# Nanobody variants against a Sulfurovum DUF4911 protein

The target was the DUF4911 domain-containing protein from Sulfurovum.

Target sequence: MPLLKEGNTDYLVIEYKGEEYQRFIALMKHLFQTTGIAAYSIYQGRDKERIQVFIQVDRMPLSEAQKRLSMITEKLKSRLPKRWKTLPSTSLPEAYNIVTLPYQKL

Starting nanobody, numbered sequentially along the chain: QVQLQESGGGLVQAGGSLRLSCAASGYTDGIVGRGWYRQAPGKEREFVAAIIWFGIINYADSVKGRFTISRDNAKNTVYLQMNSLKPEDTAVYYCAAAALVGDGLATYWGQGTQVTVSS

A model of the two together, with the target as the first chain:
């Protein structure tokens, strides 16, 4: 599923993979509950340790989206095992800013 | 280990304005979200506004366009500017902070400040 339309996105996507996936899920739900964010979804892959979080945002350019995603991962990496992927990314061509289709909604 | 102190509440006539402040102290490095909730007598505490450390701001529908959340990171303080106040905004306003503690997240609450809007 492509994320960029004319260089802009309506979503920030965080993919976590690791044995601490249940703690990651709980952390994200707690954050969204505390901050009143309702426009999100969390999916688990066929690999149960692979978690996708979609955050719907006001449309923004790729550069702004990546800045916000970097702030998320910088804060979280010190607390959870390393295996983070975020989308969209400036390190990928626009056509390659694609998300693996969600498997099971949590 | 996060202490939150609200200030700026009071009595105001309908149509008026107030600015609430919430200063954070203690373990502030782990804070990832700051927000405001309110509770009227006999009702459940309800979400008002929040700001997340990566810049997402969220408002309850009932306050959109009237209330503005902002922050001063140097002072570890968040503000709630409340304009066009209505009697139904009368409540105790609580600030909240979500902070990383170990591998999890904890929510901390202030003691609350009373806002009373008279007609």

All structures and binding effects were computed rather than measured, and may be mistaken.

## Round 1: I52L+W53F

The I52L+W53F variant probably bound less strongly than the starting design, according to the prediction. In the binder's CDR2, I52 had rested on target T35 and I37, while W53 lay against target L31, M71, I72 and K75 and hydrogen-bonded to the M71 backbone. The variant could not be placed reliably, and neither mutation could be blamed alone. The starting sequence remained the working design.

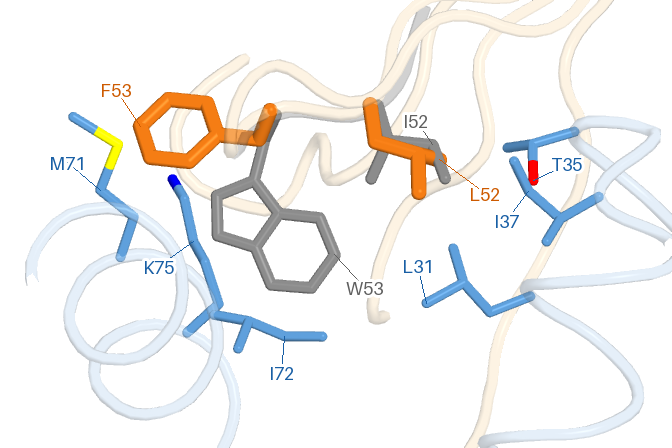
I52L+W53F near target L31, T35, I37, M71, I72 and K75, with old side chains gray, new ones orange and target residues blue. Dashes in these pictures mark polar contacts in a single prediction; the text goes by what most predictions agree on, which may be fewer bonds.

## Round 2: A98G+A106L

Introduced into the working design, A98G+A106L produced a large predicted loss in binding. In CDR3, A98 had sat against target T34, and A106 had only grazed target H30. No dependable complex emerged. Glycine may have loosened the loop, or leucine may have crowded the target helix, and the pair was dropped.

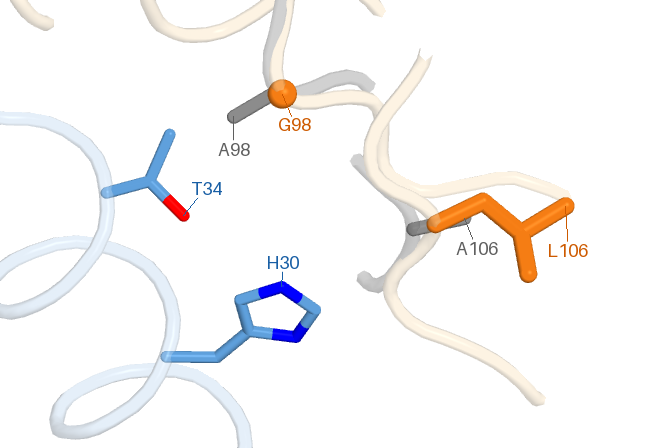
A98G+A106L laid onto the working design's pose beside target H30 and T34.

## Round 3: I52L

I52L was annotated as a probable improvement in predicted binding. Leucine kept the contacts with target T35 and I37 and also reached target L31. Moving the side chain's branch one carbon outward apparently fitted this largely nonpolar patch better. I52L entered the working design.

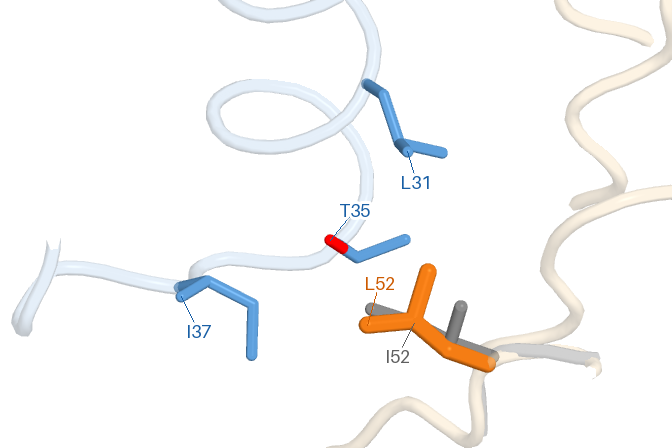
I52L with target L31, T35 and I37.

## Round 4: W53Y+D103Y

The sequence containing W53Y+D103Y was predicted to bind far more loosely. It gave up the tryptophan that had hydrogen-bonded to target M71, along with the CDR3 aspartate that had formed a salt bridge with target R23. Without a trustworthy structure or separate variants, the cost could not be divided between them. Neither was kept.

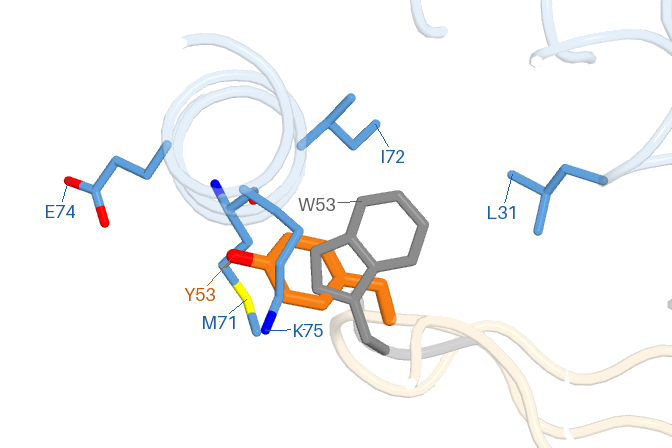
W53Y laid onto the working design's pose among target L31, M71, I72, E74 and K75.

## Round 5: N58W

The N58W variant was expected to bind less strongly. In CDR2, N58 had hydrogen-bonded to the backbone of target T35 and G36 and leaned on target I37. Tryptophan touched target I37 and A39 but lacked those bonds, and binder L52 lost its contact with target L31. The added nonpolar surface seemed a poor trade for an amide matched to the target backbone, so N58 stayed.

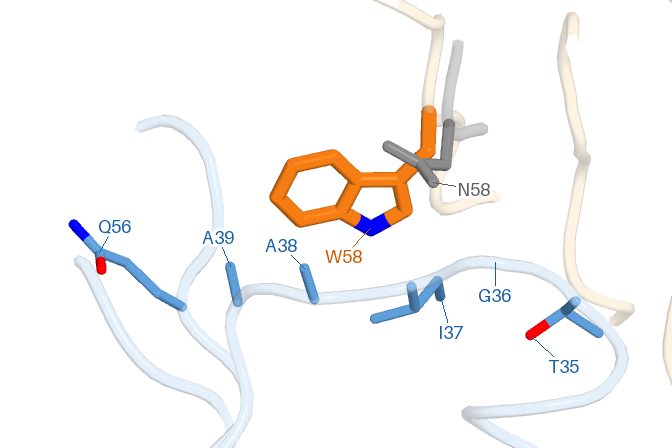
N58W beside target T35, G36, I37 and A39.

## Round 6: A50Q+I56W

Placed in the working design, A50Q+I56W caused a steep drop in computed binding. In CDR2, A50 had nestled against target T35, and I56 against target V57 and R68. Both replacements were bulkier and either might have crowded the interface, but the modelled complex was too uncertain to tell. Both were discarded.

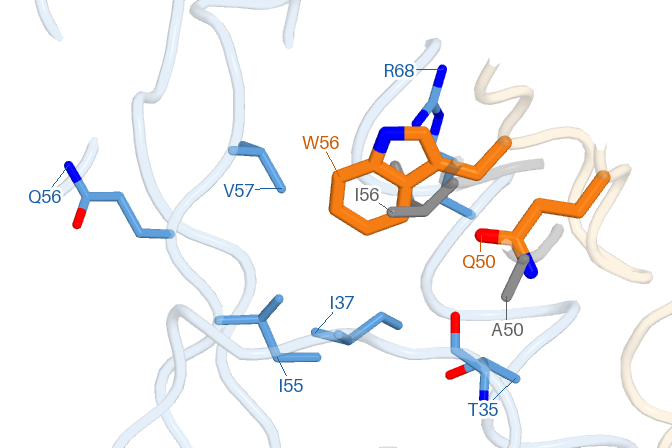
A50Q+I56W with target T35, I37, V57 and R68.

## Round 7: L52D

The prediction marked L52D as probably a much worse binder. Leucine had covered target L31, T35 and I37, whereas the aspartate variant found no convincing position on the target. Burying a charge there would likely have stripped it of water without supplying an opposite charge. L52 was retained.

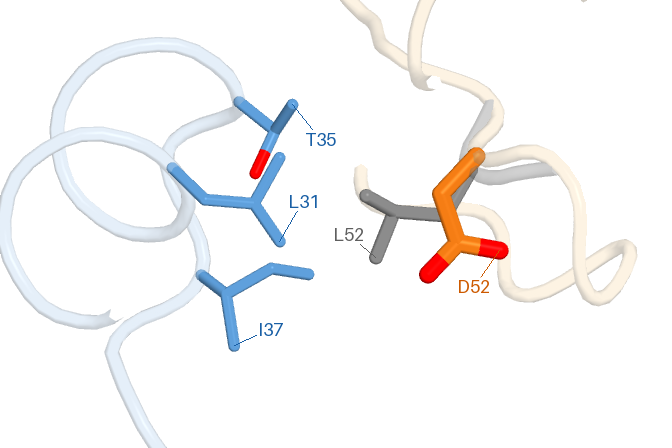
L52D superimposed on the working design's pose near target L31, T35 and I37.

## Round 8: N58H

The sequence containing N58H was computed to bind much more loosely and was set aside. Its placement was unresolved, but histidine presumably could not reproduce asparagine's bonds to the backbone of target T35 and G36. Both rings tried here had cost predicted binding, although the contacts did not explain why the smaller one cost more.

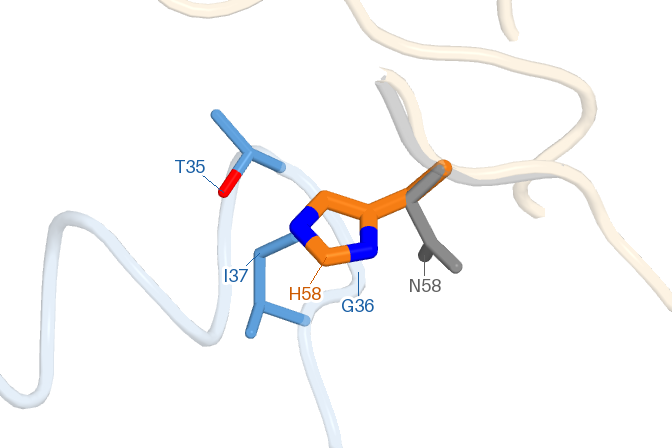
N58H laid onto the working design's pose beside target T35, G36 and I37.

## Round 9: W53Y+D103E

The W53Y+D103E variant was predicted to bind far less strongly. Glutamate preserved the negative charge that D103 had offered target R23, yet no reliable complex formed. Suspicion fell on W53Y, shared with round 4, since tyrosine might not match tryptophan's fit against target L31 and M71. It was not tested alone, however, and neither mutation was carried forward.

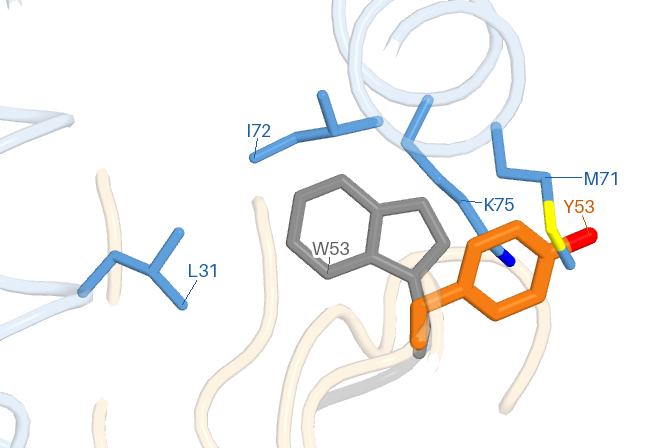
W53Y among target L31, M71, I72 and K75.

## Round 10: G30D+G33A

Added to the working design, G30D+G33A produced a gain in predicted binding. In CDR1, G30 had made no consistent target contact, while D30 formed a salt bridge with target R79. G33 had brushed target T35, and A33 lightly touched target L31 as well. The new charge pair, the added methyl group or a stiffer loop could each have helped, and the mutations were adopted together.

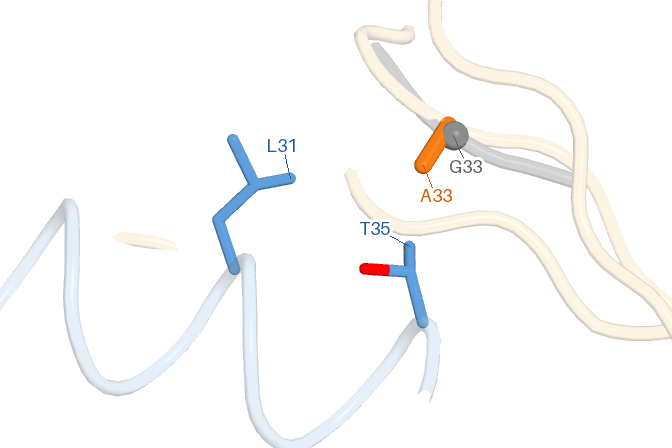
G33A next to target L31 and T35.

## Round 11: I56L

I56L was noted as probably a better binder in the prediction. Isoleucine had lain against target V57 and R68, whereas leucine settled on target I37, which binder L52 and N58 also touched. Nearby, binder F54 lost its backbone hydrogen bond to target R68 and its contact with target M71, so the contacts did not readily explain the gain. I56L joined the working design.

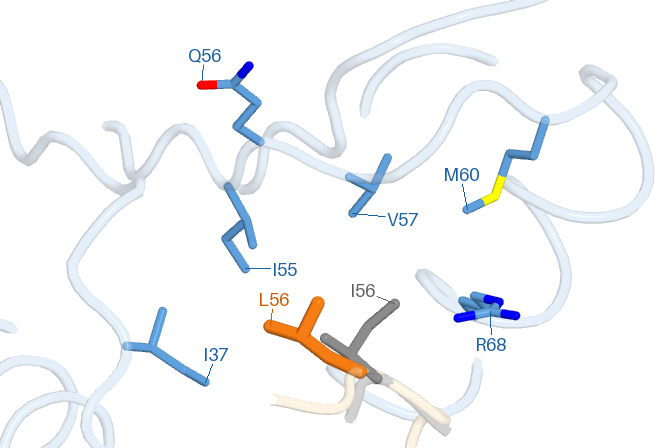
I56L with target I37, V57 and R68.

## Round 12: W53F

The W53F variant probably bound less strongly, as modelled. Phenylalanine still met target M71, I72 and K75, but it fell short of target L31 and had no ring NH to donate to the M71 backbone. Binder F54 regained contact with target M71, evidently without making up the difference. Tryptophan's reach and hydrogen bond appeared useful, and it stayed.

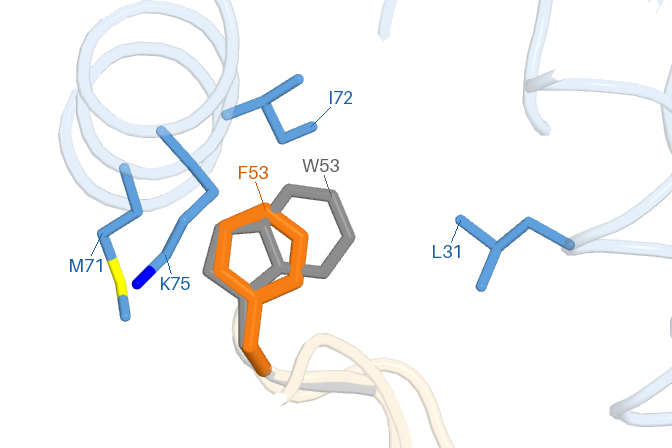
W53F among target L31, M71, I72 and K75.

## Round 13: D103Y

Introduced into the working design, D103Y produced about no net change in predicted binding. Tyrosine gave up the salt bridge with target R23 but stayed against that residue and extended to target R79 and L80. The broader contact may have offset the lost charge pair. This also pointed to W53Y as the liability in round 4, although the working design had since changed. D103 was kept.

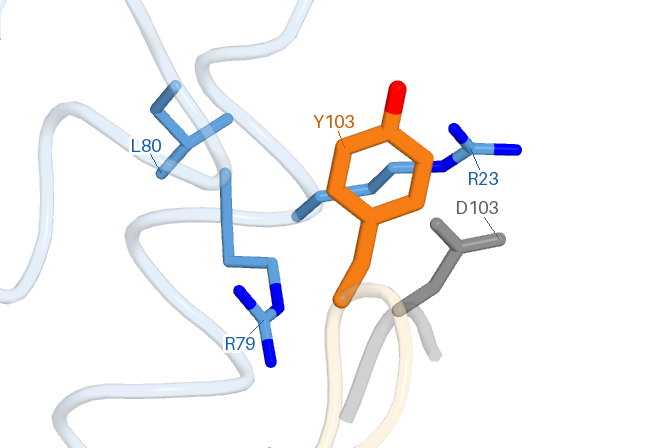
D103Y with target R23, R79 and L80.

## Round 14: L52E

L52E was annotated as a probable large loss in predicted binding. Instead of covering target L31, T35 and I37, glutamate hydrogen-bonded to target H30 and lay against H30 and T34, with the nanobody in a different pose. As with aspartate, the original patch seemed unable to accommodate a negative charge. The mutation was rejected.

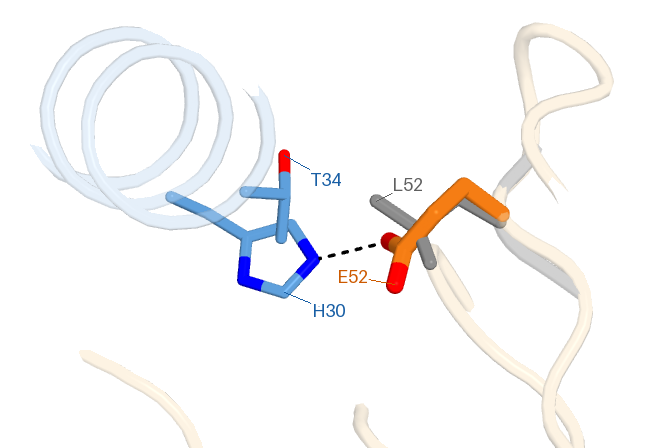
L52E near target H30 and T34, with the previous binder laid onto the new pose.

## Round 15: L56Y+D103F

The sequence containing L56Y+D103F was expected to bind with roughly unchanged tightness. Y56 kept the contact with target I37 and added target I55 and V57, while binder F54 again touched target M71. F103, like tyrosine before it, lay against target R23, R79 and L80 without a salt bridge. Both rings appeared tolerated, though opposing effects could have cancelled. The working design was left as it was.

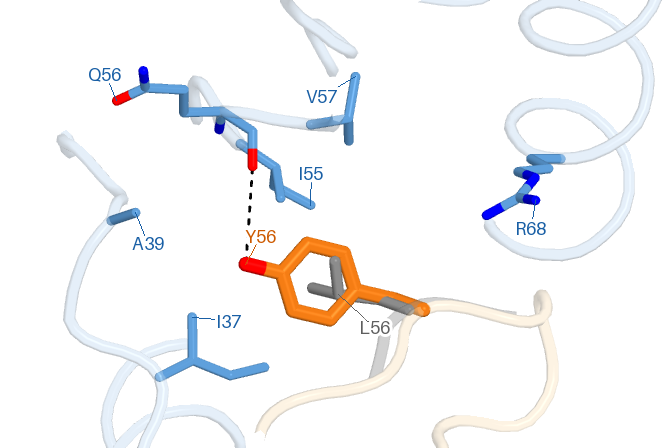
L56Y beside target I37, I55 and V57.

## Round 16: F54Y

The F54Y variant was computed to bind far less strongly. In CDR2, F54 had fitted against target L12, R68 and I72, and adding just a hydroxyl left no credible pose. The site may have been too snug or too nonpolar for that group. F54 remained.

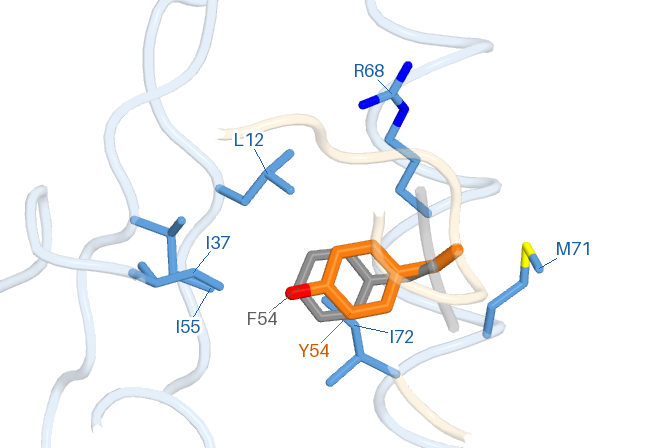
F54Y among target L12, I37, I55, R68, M71 and I72.

## Round 17: W53M

In the working design, W53M produced a large loss in modelled binding and was not adopted. Methionine touched target M71 and K75 but lost target L31, I72 and the hydrogen bond to M71. Binder L56 and L100 also parted from target I37 and L27, respectively. Gains elsewhere, including hydrogen bonds from binder Y37 and F54 to target Q33 and R68, did not compensate. The decline from tryptophan to phenylalanine to methionine suggested that this site rewarded a broad, rigid ring.

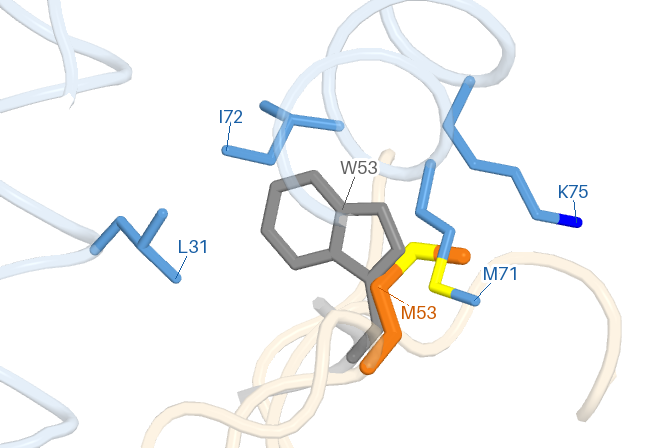
W53M with target L31, M71, I72 and K75.

## Round 18: F54D

The prediction marked F54D as probably a far worse binder. Although target R68 offered a nearby positive charge, the variant had no well-defined placement. Aspartate presumably could not replace the ring against target L12 and I72, and together with F54Y this suggested a site that disfavored polar groups. F54 was retained.

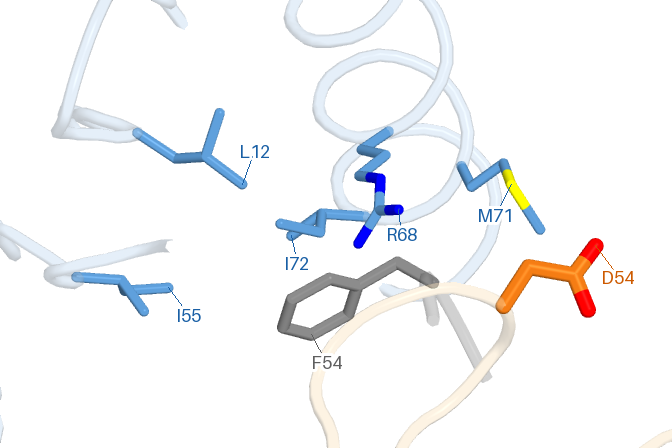
F54D laid onto the working design's pose near target L12, I55, R68, M71 and I72.

## The final design

The best design carried G30D+G33A+I52L+I56L. It was predicted to bind far better than the starting nanobody, and its interface was modelled with confidence.

Final sequence: QVQLQESGGGLVQAGGSLRLSCAASGYTDDIVARGWYRQAPGKEREFVAAILWFGLINYADSVKGRFTISRDNAKNTVYLQMNSLKPEDTAVYYCAAAALVGDGLATYWGQGTQVTVSS

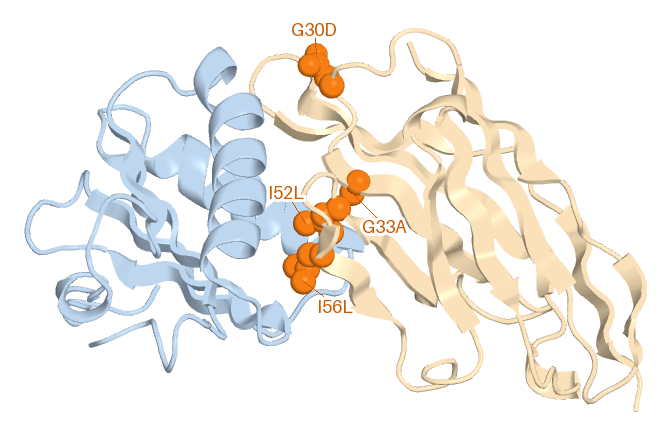
The final complex, with the target pale blue, the binder pale orange and the side chains of G30D+G33A+I52L+I56L as orange spheres.

## What the predictions favored

The predictions favored a hydrophobic CDR2 closely fitted to the target. That meant leucine at binder position 52 against target L31, T35 and I37, tryptophan at 53 spanning target L31, M71, I72 and K75, and phenylalanine at 54 against target L12, R68 and I72. Leucine was preferred to isoleucine at 56, and asparagine at 58 supplied hydrogen bonds to the target backbone.

Around this core, binder D30 and A33 were favored as a pair, with the aspartate meeting target R79. Binder L100 and L105 lay against the target helices but were never varied. Position 103 was more forgiving, accepting either aspartate or an aromatic ring beside target R23.

The predictions disfavored negative charge at binder position 52, smaller side chains at 53, polar groups at 54 and rings at 58. A98G+A106L and A50Q+I56W were also combinations to avoid, though their individual mutations were not separated.